The target was a tRNA nuclease CdiA C-terminal domain-containing protein.

Target sequence: MKPSGGEAFFGSGRTGGIGGAEKAMEIARCQGGTALEGLIESKGIKLPVWDATNPESVKAWKKISSEYASQVSGKVRAVVGEDLNPGNVWENIELPALKANKKVTEIIIIDPKTLKETTIFER

Starting nanobody, numbered sequentially along the chain: QVQLVESGGGLVQAGGSLRLSCAASGFTFRDRTMAWYRQAPGKQRELVAAINKDGNTKYADFVKGRFTISRGNAKNTVYLQMNSLSVEDTAVYYCATDTGKYHYGEFDYWGQGTQVTVSS

Computed backbone of the complex, before any changes:
Amino acid sequence: MKPSGGEAFFGSGRTGGIGGAEKAMEIARCQGGTALEGLIESKGIKLPVWDATNPESVKAWKKISSEYASQVSGKVRAVVGEDLNPGNVWENIELPALKANKKVTEIIIIDPKTLKETTIFER
Amino acid sequence: QVQLVESGGGLVQAGGSLRLSCAASGFTFRDRTMAWYRQAPGKQRELVAAINKDGNTKYADFVKGRFTISRGNAKNTVYLQMNSLSVEDTAVYYCATDTGKYHYGEFDYWGQGTQVTVSS
């Protein structure tokens, strides 16, 4: 079982050039929270380098993102920019997994530029 | 600071060709996968082509052999050769890359885009 410290963070997209994933990691570090890339580093998890031209690489990243979303609990914050790819992992993999995860009580969206918070799901 | 600057867009007649360029700076270009996306008015942005550090490529199905992505690592530039253009190819074309370990398996930087307009 993966340990979970503090609030779980997610990130995707950009607003005005400011990245959601990078901002989410920054906020998680400052607040003692958890983000997927921080967990990968701290646990020494081996993944292929992400490579859009390699289906196995894409599949591995989607799988670990789904596993992360299924293992978090409580209030979840996602830093999600206005500029999103249609096939992004947040909307297509992580968000559905979070809504199906009965341990998740609330999902909050944060804009990476303004830091405005919006609750999009409550259980 | 990551910068991606597209150029080479313009107006072209159907059946014609264009070559797009994307100059990159602020990251180690040769180690990153580069991509072209496009967005037509009222549509979502879609992948056109990608090229990884080893030269392996991926093309969207609609390309059907008409476009070729390539890269010049010495010039930190990625290219898109577009042949046999049709009106359906009219869109803003964006260069994209993944430059950080905070990326969730997605491209996370885009340029401002270059307009490609194909007239019939």
């Amino acid at each position: 079982m993966k340990p979970s410290g503090g609030e779980a963070f997610f990130g995707s997209g950009r607003t005005g050039g400011i990245g959601g994933a990078e901002k989410a990691m920054e906020i998680a570090r400052c607040q003692g929270g958890t983000a997927l890339e921080g967990l990968i580093e701290s646990k020494g998890i081996k993944l292929p380098v992400w490579d859009a031209t390699n289906p196995e690489s894409v599949k591995a990243w989607k799988k670990i993102s789904s596993e992360y979303a299924s293992q978090v609990s409580g209030k979840v914050r996602a830093v999600v920019g206005e500029d999103l790819n249609p096939g992004n992992v947040w909307e297509n993999i992580e968000l559905p997994a979070l809504k199906a995860n009965k341990k998740v009580t609330e999902i909050i969206i944060i804009d990476p530029k303004t830091l405005k918070e919006t609750t999009i799901f409550e259980r | 600071q990551v910068q991606l600057v597209e150029s080479g867009g313009g107006l072209v007649q159907a059946g014609g060709s264009l070559r797009l360029s994307c100059a990159a700076s602020g990251f180690t270009f040769r180690d990153r996968t580069m991509a072209w996306y496009r967005q037509a008015p009222g549509k979502q942005r879609e992948l056109v082509a990608a090229i990884n550090k080893d030269g392996n490529t991926k093309y969207a199905d609609f390309v059907k052999g008409r476009f070729t992505i390539s890269r010049g690592n010495a010039k930190n530039t990625v290219y898109l050769q577009m042949n046999s253009l049709s009106v359906e190819d009219t869109a803003v074309y964006y260069c994209a890359t993944d430059t950080g370990k905070y990326h969730y398996g997605e491209f996370d930087y885009w340029g401002q885009g270059t307009q490609v307009t194909v007239s019939s």

All structures and binding effects described here were predicted by computation, and none should be taken as an experimental finding.

## Trial 1: D98N

The first swap was D98N, in the binder's CDR3, and predicted binding improved. Both Asp98 and Asn98 rested against Trp50 in a target loop, so a neutral amide may have suited this aromatic neighbour better than a carboxylate. Elsewhere, binder Thr33 and the Tyr104 backbone gained hydrogen bonds to target Asp51 and Glu37, respectively, while bonds to target Ser12 and Arg14 were lost. This design became the reference, the running best against which later swaps were judged.

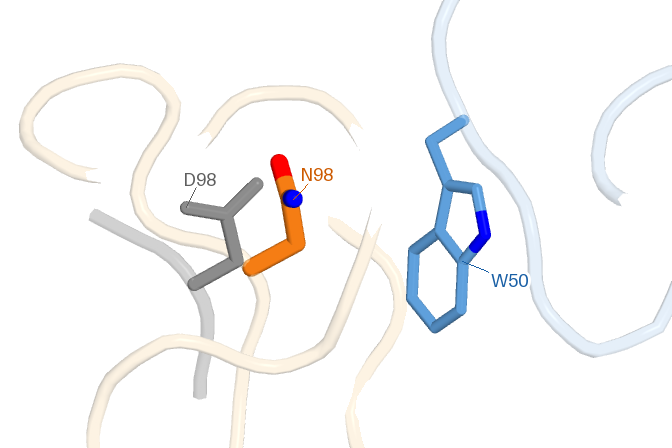
D98N beside target Trp50, with the old side chain in gray, the new one in orange and the target in blue. Here and below, any dashes link polar atoms that lie close in one sampled model; the discussion ignores those that don't recur across predictions.

## Trial 2: H103R and G105V

After the CDR3 swaps H103R and G105V, modelled binding was greatly reduced. His103 had hydrogen-bonded to the backbone of target Gly11 and contacted Ala21, while the Gly105 backbone had bonded to target Trp50. The variant could not be placed reliably on the target, leaving the cause unresolved, and neither swap was kept.

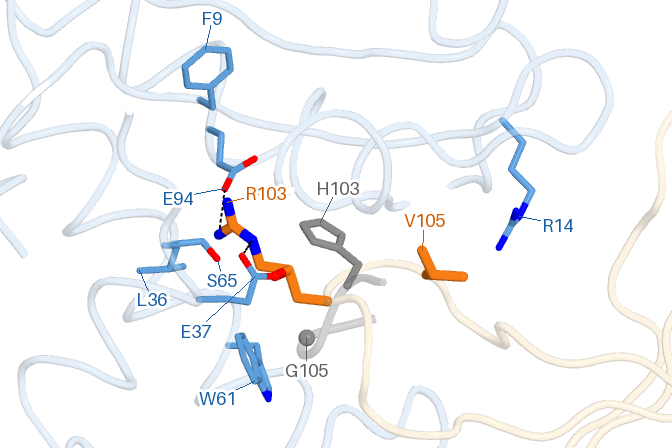
H103R and G105V, with target residues including Arg14, Glu37 and Trp61.

## Trial 3: I51N

With I51N in CDR2, predicted affinity declined from that of the reference. Either side chain only grazed target Thr53, so the change from hydrophobic to polar probably acted indirectly. Contacts shifted in CDR3, where the backbones of Tyr104 and Gly105 lost their hydrogen bonds to target Glu37 and Trp50. Ile51 was retained.

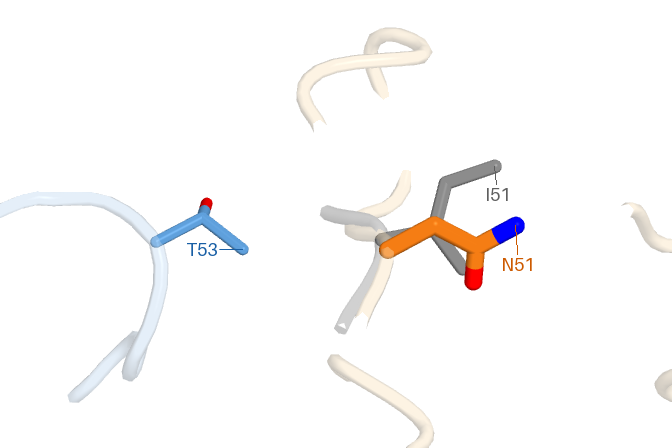
I51N beside target Thr53.

## Trial 4: T57E and N98G

Binding was evaluated for T57E with N98G, a pair predicted to hurt it severely. Thr57 in CDR2 had made marginal contact with target Thr53, and Asn98 had lain against target Trp50. No dependable model of the complex emerged to show whether the added charge or the flexible glycine was responsible. The reference stood.

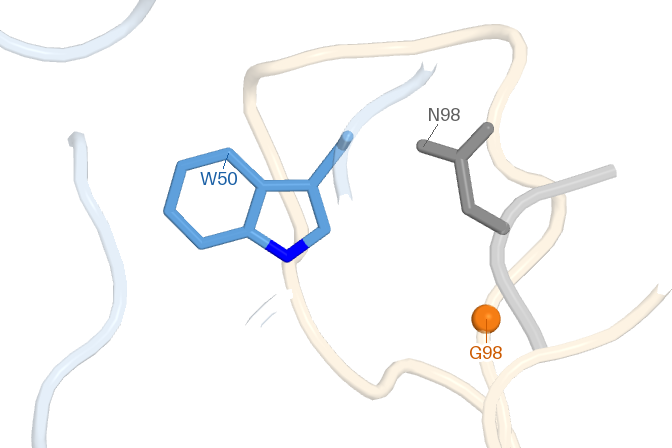
N98G beside target Trp50.

## Trial 5: N98D and T99S

Together, N98D and T99S in CDR3 markedly weakened computed affinity. The restored Asp98 scarcely reached target Trp50, while Ser99 brushed target Arg14 and Glu22, whereas Thr99 had had no consistent partner. The hydrogen bond from binder Thr33 to target Asp51 also disappeared. This agreed with a preference for asparagine at position 98, although the serine may have contributed, and both swaps were discarded.

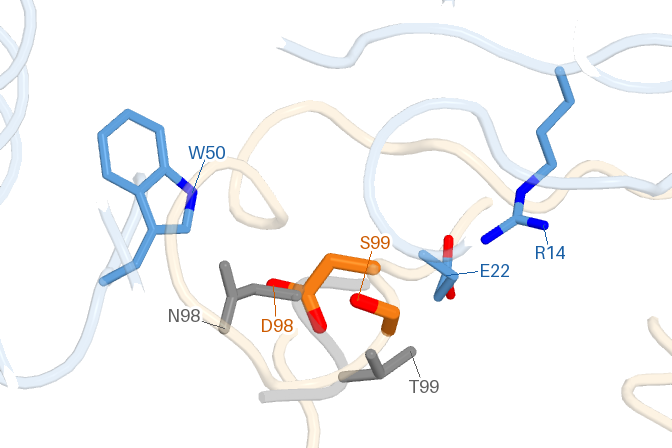
N98D and T99S, with target Arg14, Glu22 and Trp50.

## Trial 6: E106D

E106D in CDR3 appeared inconsequential for predicted binding. Like the glutamate, Asp106 contacted target Asn88 and Val89 and hydrogen-bonded to the Val89 backbone. The shorter acid thus seemed able to do the same work, but it offered no advantage and the reference kept Glu106.

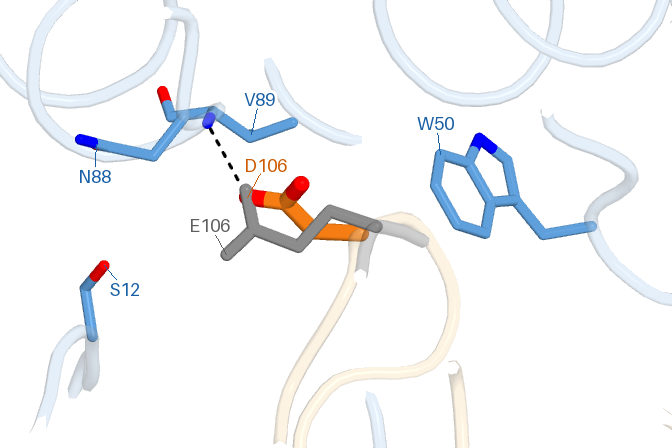
E106D among target Ser12, Trp50, Asn88 and Val89.

## Trial 7: N56V and Y102L

The next swaps were N56V and Y102L, and predicted binding worsened. Position 56 in CDR2 remained at the fringe of target Thr53. In CDR3, Tyr102 had leaned on Glu22 in a target helix, whereas Leu102 lay against target Gly13, Arg14 and Gly19 and formed a main-chain hydrogen bond with Ala21. Binder His103, Tyr104 and Trp110 all lost contacts, suggesting that the rearrangement cost more than it supplied. The pair was dropped.

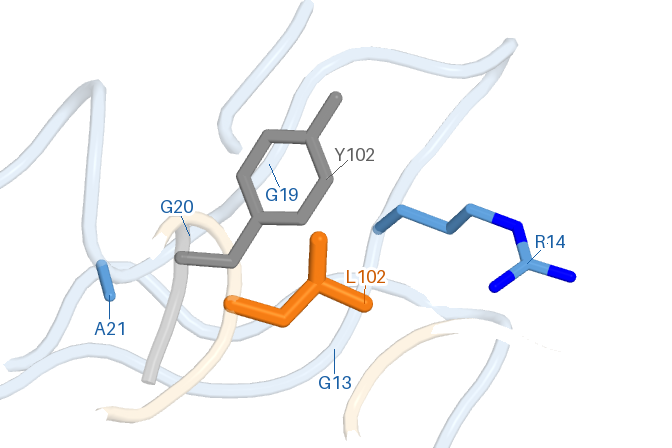
Y102L near target Gly13, Arg14, Gly19 and Ala21, with the old binder superimposed on the new pose.

## Trial 8: G105D

After G105D, modelled binding to the target was reduced. Asp105 preserved the backbone hydrogen bond to target Trp50 and reached helical residues of the target, contacting Trp61 and hydrogen-bonding to Ser65. However, it also brought a negative charge close to target Glu94. That repulsion, together with hydrogen bonds lost elsewhere, plausibly outweighed the new contacts, and the swap was not adopted.

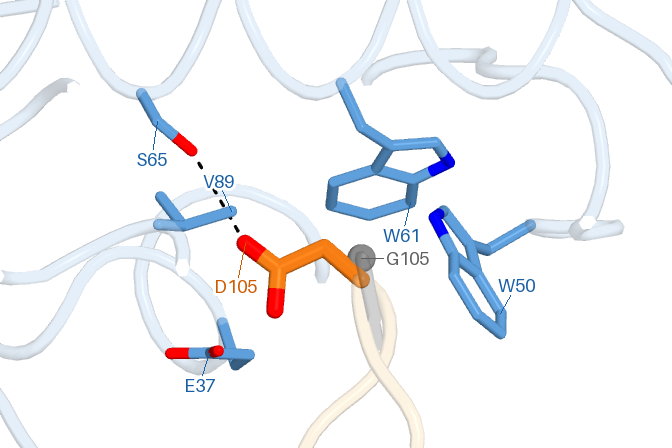
G105D, with target residues including Trp50, Trp61 and Ser65.

## Trial 9: Y104W and E106W

With Y104W and E106W in CDR3, predicted affinity showed little departure from the reference. Trp104 stayed against target Glu37 but lacked the tyrosine's backbone hydrogen bond to it and its contact with target Trp61. Trp106 spread across target Trp50 and the loop from Asn85 to Asn88, bonding to the backbone of Pro86 instead of Val89. Gains and losses may have cancelled, and the reference was unchanged.

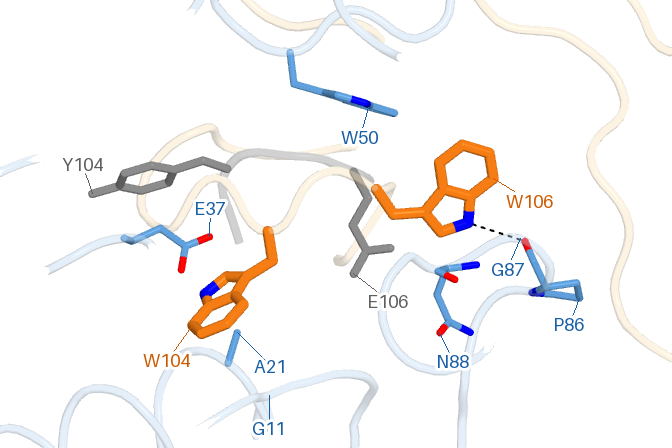
Y104W and E106W, with target residues including Glu37, Trp50, Pro86 and Asn88.

## Trial 10: G105I and F107Y

G105I and F107Y were evaluated together and greatly impaired computed binding. In the reference, the Gly105 backbone bonded to target Trp50, and Phe107 sat against target Trp50 and Ala52. As with valine in trial 2, no reliable complex was obtained. A side chain branching near the backbone might fit poorly at position 105, but neither valine nor isoleucine was tested alone. Both swaps were set aside.

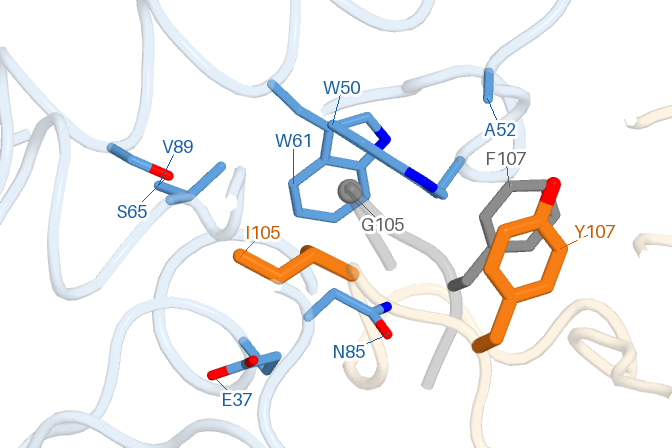
G105I and F107Y, with target residues including Trp50, Ala52 and Trp61.

## Trial 11: G105R and D108T

G105R with D108T appeared beneficial to predicted binding. Arg105 kept the backbone hydrogen bond to target Trp50 and engaged the target's helical surface, lying against Trp61 and Val89, hydrogen-bonding to Ser65 and forming a salt bridge with Glu94. Aspartate had reached much the same site in trial 8, so the contrast pointed to complementary charge, probably aided by arginine's length.

Position 108, also in CDR3, touched target Arg14 only lightly before and after. Elsewhere, the binder's Phe107 backbone gained a hydrogen bond to target Asn85, while binder Asn98 lost its packing with Trp50. The contacts suggested a role for arginine, although no variant separated the two swaps. Both joined D98N in the new reference.

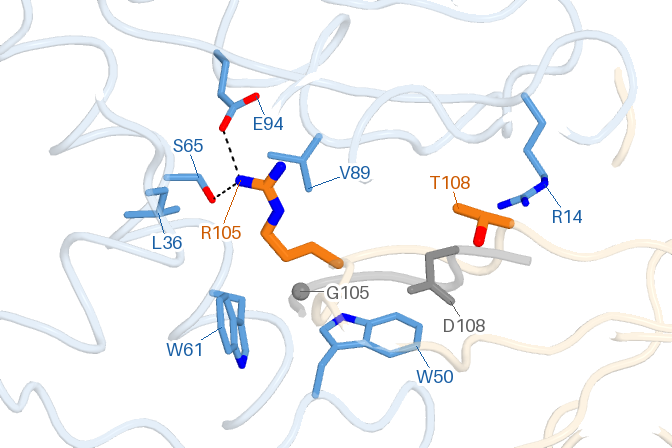
G105R and D108T, with target residues including Arg14, Trp61, Ser65 and Glu94.

## Trial 12: K58I and R105N

This trial combined K58I with R105N, and predicted binding worsened sharply. Ile58 in CDR2 maintained the lysine's contact with target Thr53. Asn105 still touched target Trp50, Trp61 and Val89, but without the hydrogen bonds or the salt bridge. Its short, neutral side chain seemed the likelier source of the loss, and the reference was retained.

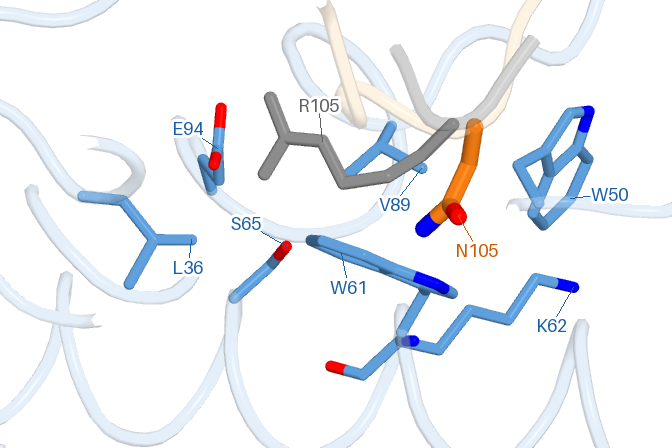
R105N, with target residues including Trp50, Trp61, Val89 and Glu94.

## Trial 13: Y102R and R105S

After Y102R and R105S, modelled binding fell steeply. Tyr102 had rested on Glu22 and Met25 of a target helix, whereas Arg102 merely skimmed Met25. Of the partners of Arg105, the small Ser105 kept only target Val89. Because both positions lost contacts, either could have contributed, and neither swap was carried forward.

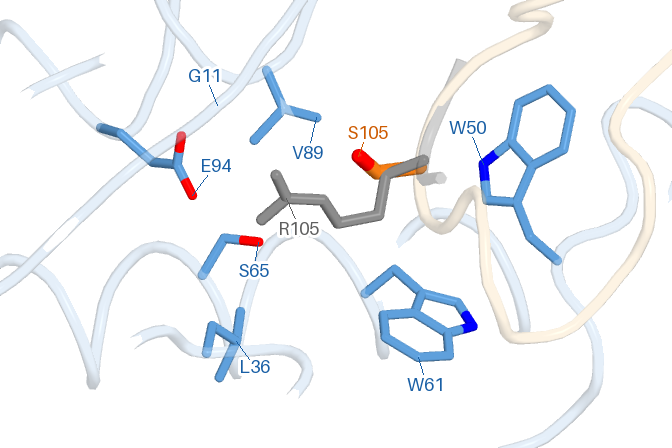
R105S, with target residues including Trp61, Ser65, Val89 and Glu94.

## Trial 14: R105S and E106D

With R105S and E106D, predicted affinity dropped far below that of the reference. Ser105 again contacted only target Val89. Asp106 kept target Asn88 but lost the glutamate's contact with Asn85 and its hydrogen bonds to Ser12 and the Val89 backbone. The earlier tolerance of E106D implicated the loss of arginine, although that tolerance had been seen beside Gly105 and might not have applied here. The pair was rejected.

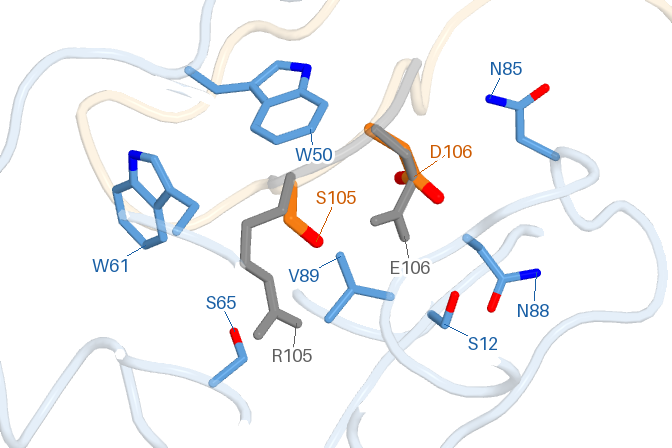
R105S and E106D, with target residues including Ser12, Asn85, Asn88 and Val89.

## Trial 15: R105D and E106D

Binding was evaluated for R105D with E106D, which were predicted to harm it greatly. The swaps replaced the salt-bridge partner of target Glu94 with an acid and shortened the side chain that had bonded to target Ser12 and Val89. Repulsion like that proposed in trial 8 was plausible, but the complex was too uncertain for contacts to be assigned. The reference remained in place.

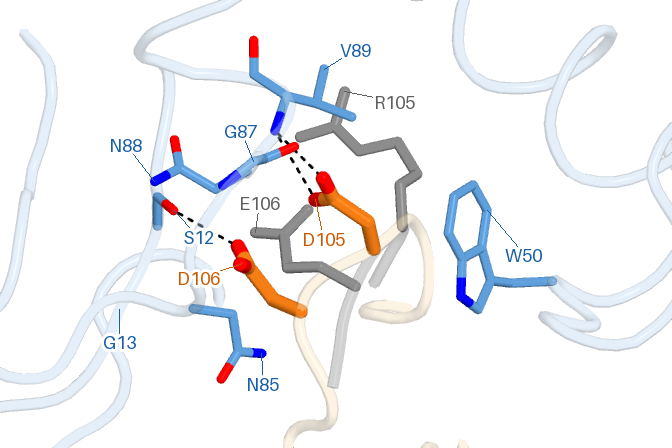
R105D and E106D, with target residues including Ser12, Trp50, Asn88 and Val89.

## The resulting design and the target's preferences

The best design was that of trial 11, which carried D98N, G105R and D108T and was predicted to bind far better than the starting nanobody.

Final sequence: QVQLVESGGGLVQAGGSLRLSCAASGFTFRDRTMAWYRQAPGKQRELVAAINKDGNTKYADFVKGRFTISRGNAKNTVYLQMNSLSVEDTAVYYCATNTGKYHYREFTYWGQGTQVTVSS

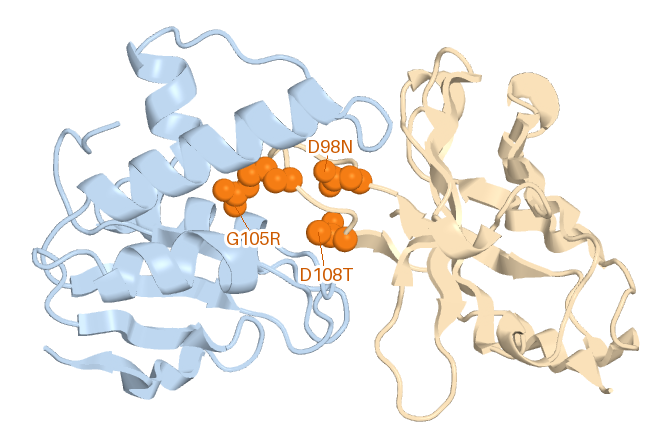
The final complex, with the target in pale blue, the binder in pale orange and the side chains introduced by D98N, G105R and D108T as orange spheres.

The confidently modelled interface centred on CDR3. The predictions favored a long, positively charged side chain at binder position 105, where arginine lay along target Trp61 and Val89 while reaching Ser65 and Glu94. They also favored neutral asparagine over aspartate at position 98. The binder's aromatic Tyr102 covered target Glu22 and Met25, Phe107 met target Trp50 and Ala52, and Tyr109 met target Arg14. Position 106 seemed more permissive, at least beside Gly105, accepting aspartate or, together with Y104W, tryptophan.

Outside CDR3, the binder's polar Thr33 and Asn52 hydrogen-bonded to the target loop bearing Asp51 and Thr53. Framework residues Tyr37, Gln44, Arg45 and Trp110 engaged the target loop from Asp83 to Pro86, including a salt bridge between Arg45 and Asp83. None of these positions was varied.

The predictions disfavored an acid near target Glu94 and asparagine in place of binder Ile51. On the weaker evidence of paired swaps, they also argued against short polar or β-branched residues at binder position 105, glycine at position 98 and the replacement of Tyr102 by leucine or arginine.